Side-chain substitutions in a nanobody against an Amycolatopsis anti-anti-sigma factor

The nanobody covered a mostly helical surface of its target, an anti-anti-sigma factor from Amycolatopsis. There, leucines and a phenylalanine offered nonpolar packing among serine, threonine and charged residues. All structures and binding effects described here came from computation, not from measurement.

Target sequence: MTALRAIWTTPDPRTLRGALSGDLDQVTGDDLLTELTAQLTPGLDDVRLDCGTLGHCDSYGLSILLMIARRVRASGANLHLDERPPELERLLHQTRTLDFLTARAPAE

Starting nanobody sequence: QLQLVESGGGLVQAGGSMRLSCAASGTLTPVGTGWHRQAPGKQRELVAKIILDWIAYDDSVKGRFTISRDNTKNTVYLQMNSLKVEDTAVYYCAALVITRTITDYWGQGTQVTVSS

In silico complex, binder last:
Amino acid sequence: MTALRAIWTTPDPRTLRGALSGDLDQVTGDDLLTELTAQLTPGLDDVRLDCGTLGHCDSYGLSILLMIARRVRASGANLHLDERPPELERLLHQTRTLDFLTARAPAE
Amino acid sequence: QLQLVESGGGLVQAGGSMRLSCAASGTLTPVGTGWHRQAPGKQRELVAKIILDWIAYDDSVKGRFTISRDNTKNTVYLQMNSLKVEDTAVYYCAALVITRTITDYWGQGTQVTVSS
């Protein structure tokens, strides 16, 4: 079990980027959701999670990603899961959740 | 742990309407529920789904079918209007449950037959 770390940056005024490393699971997932929620500000168009160094993502981790997607969409922004490792890609396809996770926010 | 029972299928004339129900029983709450269909000789295909509060439809049914959920009855519905002969299929309810594992639960299916 590897602690999850997220490095938050704002590459432009309408984009929030989080670079994730470590495991997304029952030990780490609630903290990630809390951190991301605290970073959400009005006016963001995009939230980009760089998953390139993300380790294991279990069933709890998937539930956290679903909640993140809902909160990001509710704030008016689009969620992106960039650089998805093969294990994560396989999980999202097998569960048929990728389209939900990357769905565009409703127009306002 | 979770059982899904489809109901509401049967025979209907083209242009008609029909409502399918998917009642869930058990202690588990799915994060998503959807309807799939399989016509003879074809692969099973997604028709409509709800994940949390997000809804998606296959292009072939957009504007004719509506998926909805009644949380007090733990039931998901598929309202099918303007039915066509090509909608003839066995319709399956599926639910995605996330606990310590990720599990898809499937109902046994209900036949929908649309006559010309």

In the starting model, the binder's CDR2 loop gathered Ile51, Leu52 and Trp54 around target Phe100, while its Lys49 formed a salt bridge with target Asp99. The CDR3 loop lay against target Ser59, Leu62 and Thr95. Each candidate was made from the best design so far and compared with it.

The first candidate combined I51V and A56D in CDR2, and their predicted effect was to reduce binding. Binder Ile51 had packed against target Phe100, whereas Ala56 had no steady contact. The variant could not be placed with confidence. Valine may have left a gap or the new charge may have been unwelcome, but the two effects could not be separated.

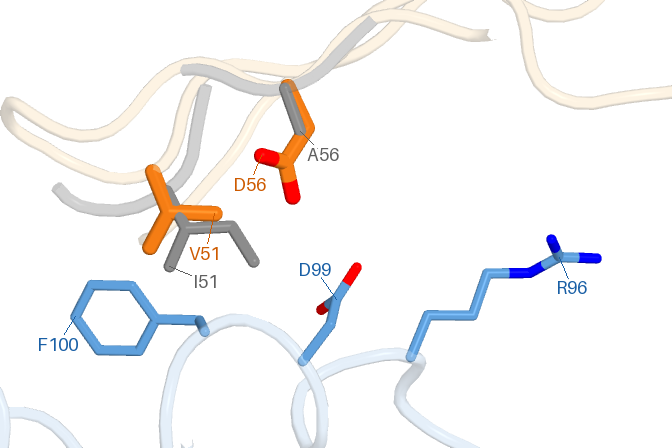
I51V and A56D laid onto the earlier pose, with old side chains gray, new ones orange, and target Arg96, Asp99 and Phe100 blue. Dashes in these pictures mark polar contacts in a single prediction; some don't hold up in repeat predictions, and the text doesn't count them.

Predicted binding after I102V was worse than that of the starting design. In CDR3, Ile102 had rested against target Ser59 and Thr95, and no reliable pose emerged with valine. Valine keeps the branching of isoleucine but is one carbon shorter, which suggested that the full reach of this side chain mattered.

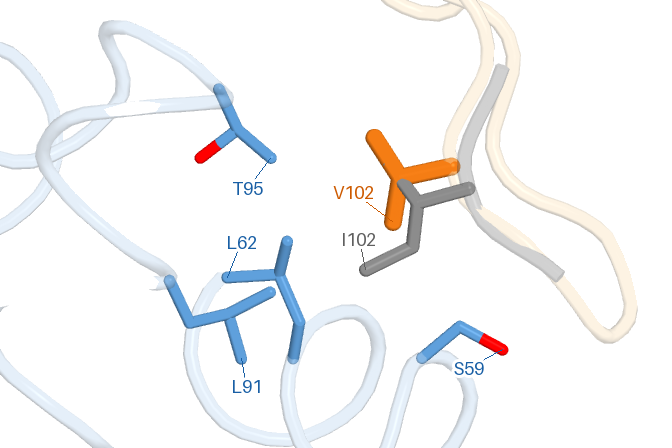
I102V beside target Ser59, Leu62, Leu91 and Thr95.

W54V counted as a loss for predicted binding. The binder's tryptophan had spread across target Asp99, Phe100 and Ala103. The valine variant had no dependable placement, plausibly because a small branched side chain cannot cover the area of a flat double ring.

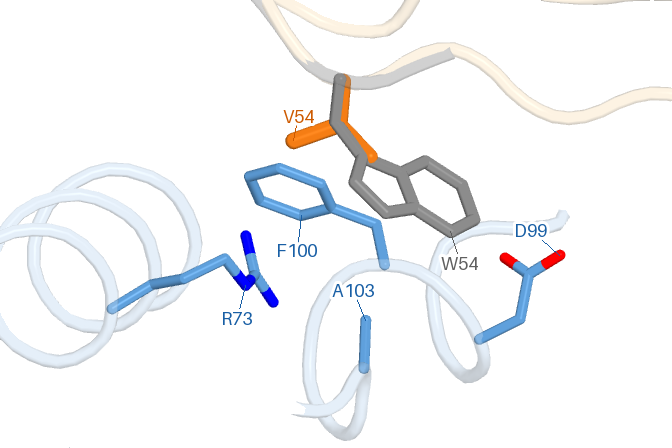
W54V laid onto the earlier pose, with target Arg73, Asp99, Phe100 and Ala103.

With L52V and W54F together, computed affinity went down. Binder Leu52 had touched target Leu66, Arg70 and Phe100, sharing the phenylalanine with Trp54. Both replacements were nonpolar but smaller, so CDR2 may have lost too much packing surface. The new contacts were uncertain, and neither substitution could be blamed alone.

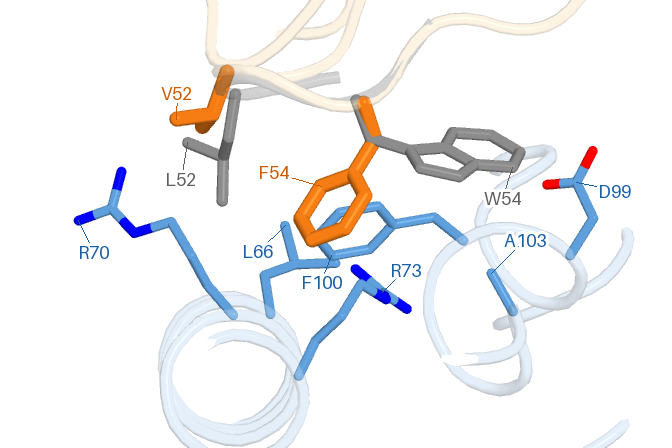
L52V and W54F laid onto the earlier pose, with target Leu66, Arg70, Arg73, Asp99, Phe100 and Ala103.

Compared with the starting design, the binder carrying L96I showed a loss of predicted affinity. Leu96 in CDR3 had packed against target Thr95, and the variant gave no trustworthy pose. Isoleucine has the same atoms as leucine but branches nearer the backbone, so the position appeared sensitive to shape.

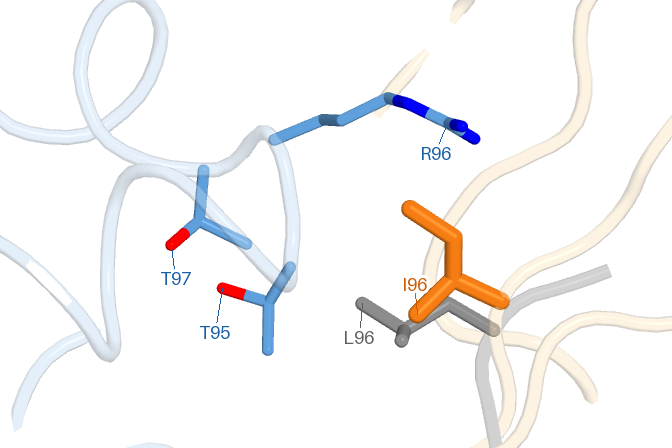
L96I beside target Thr95, Arg96 and Thr97.

What W54H did to modelled binding was reduce it. Histidine retained an aromatic ring where the binder's tryptophan had met target Asp99, Phe100 and Ala103, yet the complex was poorly defined. A smaller, more polar ring was probably an inadequate cover for that patch.

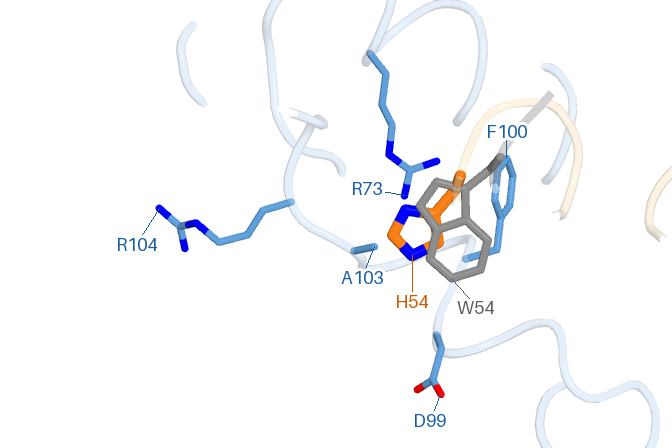
W54H beside target Arg73, Asp99, Phe100, Ala103 and Arg104.

Binding after L52S and I102F was predicted to be worse than that of the starting design. Serine removed the binder's nonpolar side chain beside target Leu66, Arg70 and Phe100, while phenylalanine added bulk where isoleucine had met target Ser59 and Thr95. With no reliable pose, lost packing and crowding both remained possible causes.

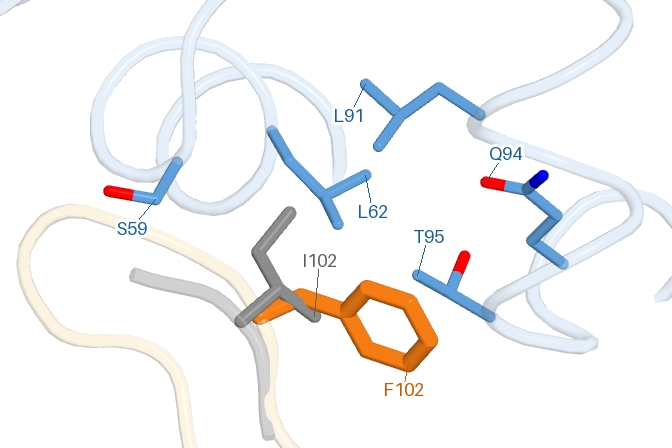
I102F laid onto the earlier pose, with target Ser59, Leu62, Leu91, Gln94 and Thr95.

D104W was a winner for predicted binding. Asp104 in CDR3 had only grazed target Gln94, whereas tryptophan hydrogen-bonded to that residue's backbone and packed against target Thr95. Its ring offers both a hydrogen-bond donor and a broad surface, which aspartate lacks, and these likely explained the gain. This candidate became the best design so far.

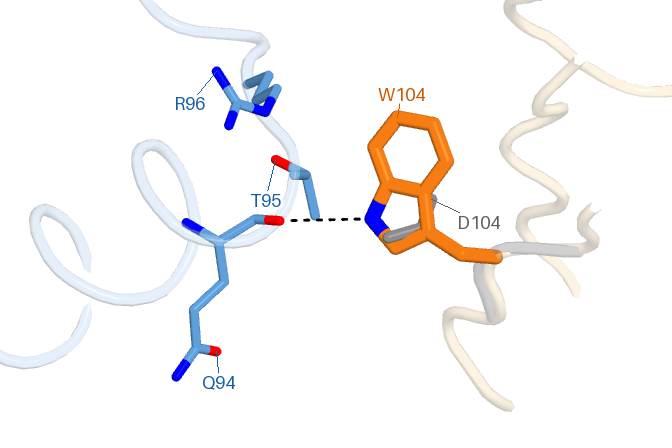
D104W beside target Gln94, Thr95 and Arg96.

When I51H was added to the D104W design, computed affinity fell sharply. Binder Ile51 had lain against target Thr97 and Phe100 in that design, and the histidine variant could not be positioned reliably. A flat, polar ring seemed a poor match for a space that had held branched hydrocarbon.

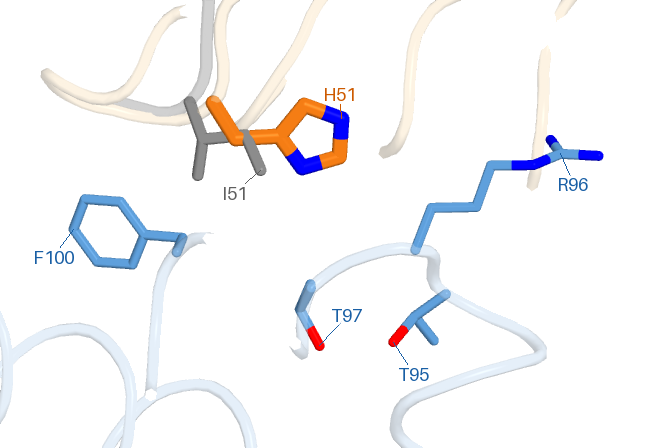
I51H beside target Thr95, Arg96, Thr97 and Phe100.

In comparison with the best design so far, the binder carrying I51S showed a large loss of predicted affinity. Its contacts were unresolved, but serine is short and polar, and it probably gave up the packing that isoleucine had supplied against target Thr97 and Phe100.

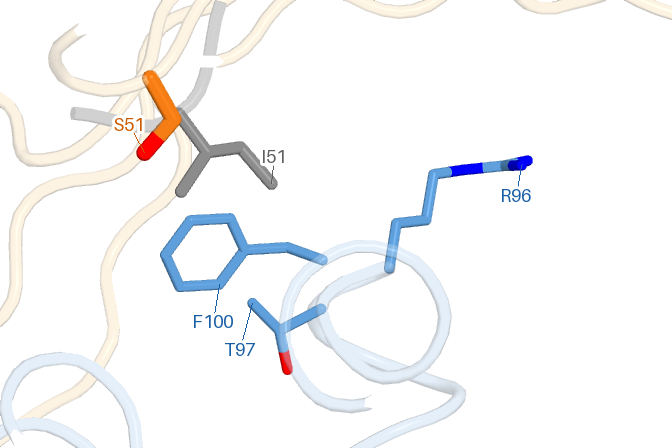
I51S laid onto the earlier pose, with target Arg96, Thr97 and Phe100.

The joint effect of W54P and T101I was to reduce predicted binding greatly. Binder Thr101 had only brushed target Ser59, while Trp54 had covered target Asp99, Phe100 and Ala103. No convincing complex emerged. Proline removes the aromatic surface and restricts the backbone, making it a plausible cause, although this pair did not isolate it.

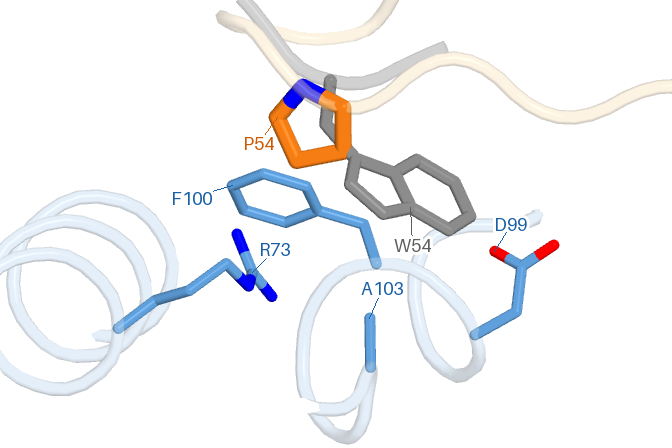
W54P laid onto the earlier pose, with target Arg73, Asp99, Phe100 and Ala103.

Modelled binding after T99Y and I102D was far worse than that of the best design so far. Binder Thr99 had made a backbone hydrogen bond to target Ser59, and Ile102 had packed against target Ser59 and Thr95. The variant's pose was uncertain. Burying a charged aspartate is usually costly, but the bulky tyrosine could also have disturbed the loop.

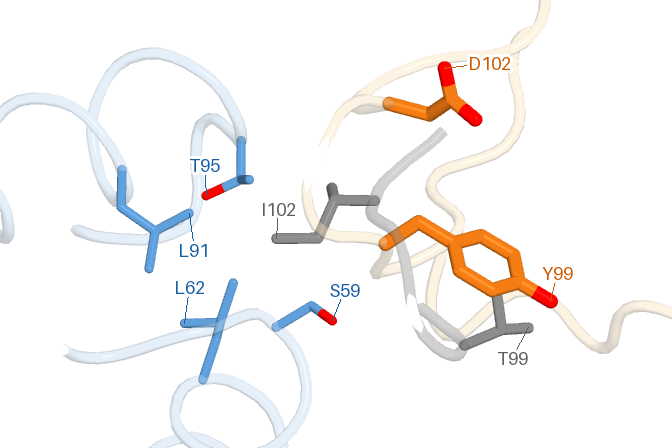
T99Y and I102D beside target Ser59, Leu62, Leu91 and Thr95.

I98M came out as a loser for predicted binding. Ile98 in CDR3 had touched target Ser59 and Leu62, while methionine kept Leu62 and exchanged Ser59 for Ser63 and Leu66. Elsewhere, binder Trp54 reached target Arg73 and binder Ile102 reached target Leu91, but binder Val31 lost target Leu66. The added contacts brought no net benefit, perhaps because flexible methionine costs more to hold in place.

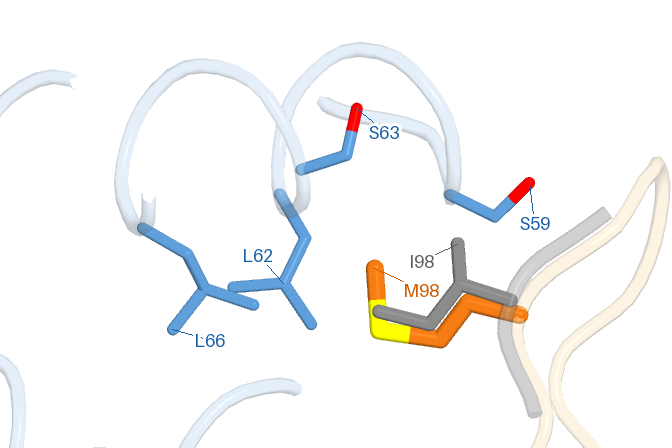
I98M beside target Ser59, Leu62, Ser63 and Leu66.

With D53Y and W54Y, computed affinity dropped steeply. Binder Asp53 had made only marginal contact with target Arg70, and the double variant had no clear placement. Tyrosine may have covered target Asp99, Phe100 and Ala103 less well than tryptophan, or losing the aspartate may have reshaped CDR2.

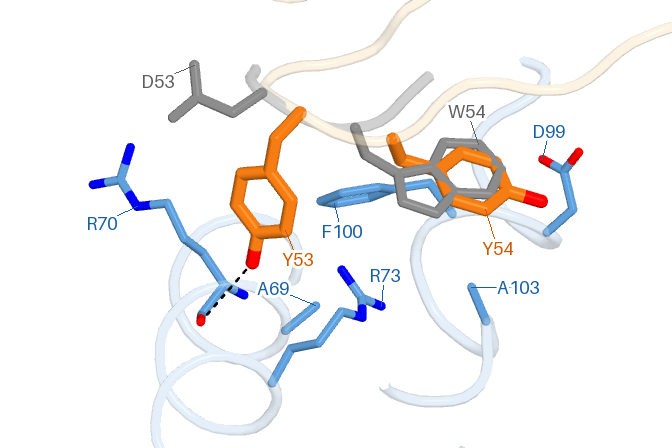
D53Y and W54Y beside target Ala69, Arg70, Arg73, Asp99, Phe100 and Ala103.

Against the best design so far, the binder carrying L52E showed a loss of predicted affinity. Binder Leu52 had packed against target Met67, Arg70 and Phe100. Glutamate retained only Arg70, forming a salt bridge with it, and binder Val31 lost contact with target Leu66. The charge pair apparently did not repay the lost nonpolar packing.

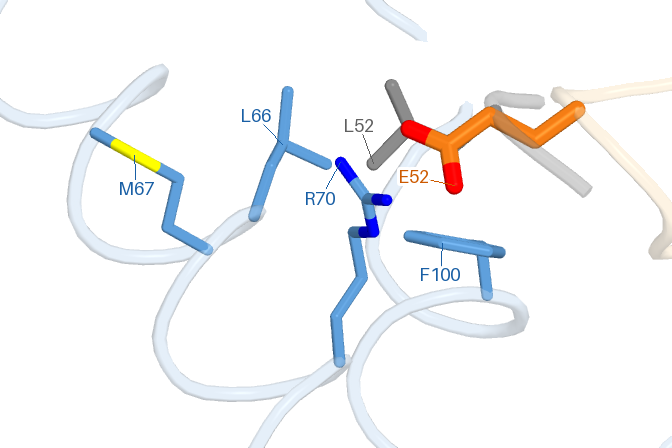
L52E beside target Leu66, Met67, Arg70 and Phe100.

What L52F did to predicted binding was improve it. The binder's new phenylalanine kept target Arg70 and Phe100 and met Leu66 in place of Met67, although binder Val31 again lost target Leu66. A larger nonpolar side chain probably filled this site better, consistent with the losses in candidates carrying valine, serine or glutamate here. L52F was carried forward with D104W.

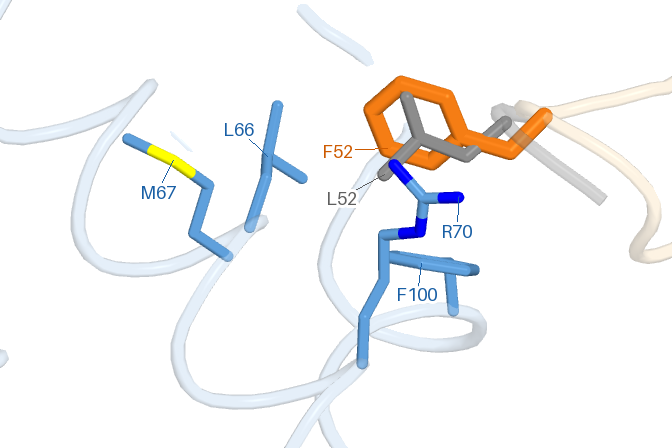
L52F beside target Leu66, Met67, Arg70 and Phe100.

Binding after I51R was predicted to be far worse than that of the design carrying L52F and D104W. A long, charged side chain replaced the binder's isoleucine against target Thr97 and Phe100, and no dependable pose remained. Together with the other substitutions here, this suggested a need for a closely fitting nonpolar residue.

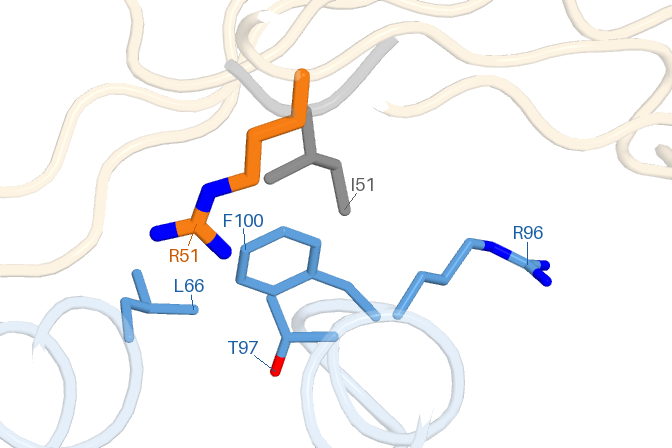
I51R laid onto the earlier pose, with target Leu66, Arg96, Thr97 and Phe100.

L96N amounted to a heavy loss for predicted binding. Asparagine branches much like the binder leucine that had rested on target Thr95, but it is polar, and its contacts could not be established. Read alongside L96I, the result implied that both the shape and the nonpolar character of leucine mattered.

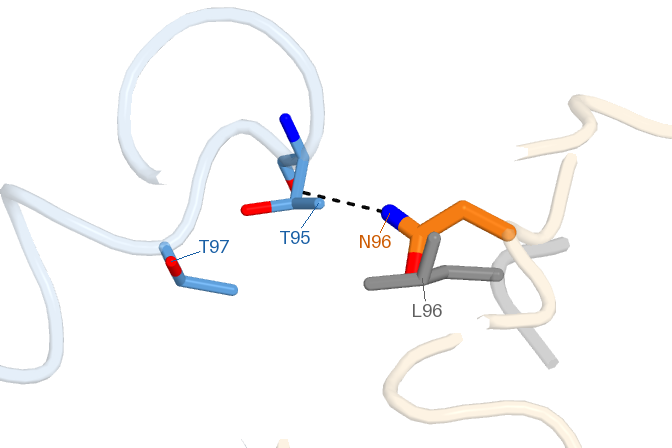
L96N beside target Thr95 and Thr97.

With G32L and T99G together, computed affinity went up. Gly32 in CDR1 had no stable contact, whereas leucine packed against target Arg96, and binder His36 gained a hydrogen bond to the same arginine. Binder Gly99 kept the hydrogen bond to target Ser59, which needed only its backbone. The gain could have come from the new packing, a freer CDR3 loop or both, and both substitutions were kept.

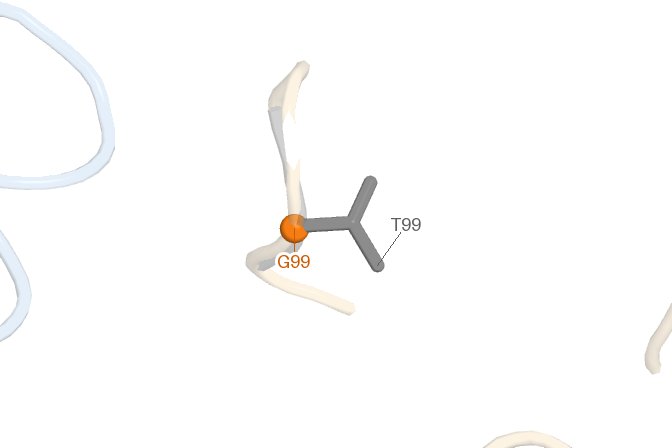
T99G, with no target residue close enough to be drawn.

The best design overall carried G32L, L52F, T99G and D104W. It was predicted to bind far better than the start, and its interface was modelled with confidence.

Final nanobody sequence: QLQLVESGGGLVQAGGSMRLSCAASGTLTPVLTGWHRQAPGKQRELVAKIIFDWIAYDDSVKGRFTISRDNTKNTVYLQMNSLKVEDTAVYYCAALVIGRTITWYWGQGTQVTVSS

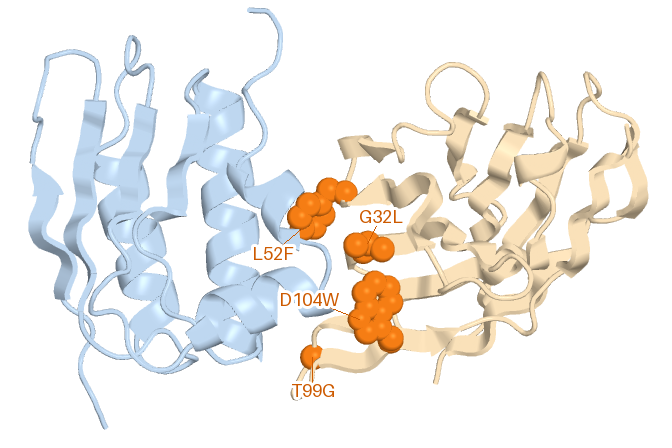
The whole final complex, with the target pale blue, the binder pale orange and side chains that differ from the start as orange spheres.

For this target, the predictions favored a nonpolar CDR2 cluster around target Phe100, with isoleucine at binder position 51, phenylalanine at 52 and tryptophan at 54. In CDR3 they favored Leu96, Ile98 and Ile102 against target Ser59, Leu62 and Thr95, plus Trp104 for packing and a hydrogen bond to the backbone of target Gln94. Binder positions 99 and 100 held target Ser59 through their backbones.

Target Arg96 was surrounded in the final model by binder Leu32, His36, Leu46 and Trp104, while binder Lys49 bonded to its backbone and paired with target Asp99. Binder positions 36, 46 and 49 were never varied, so their importance rested on contacts alone.

The predictions disfavored shrinking the established nonpolar side chains, altering the branching at binder positions 96 and 98, or trading packing for polarity or charge, even when a salt bridge formed. They favored keeping that core, enlarging it at position 52, and placing substantial side chains where the binder had made little contact.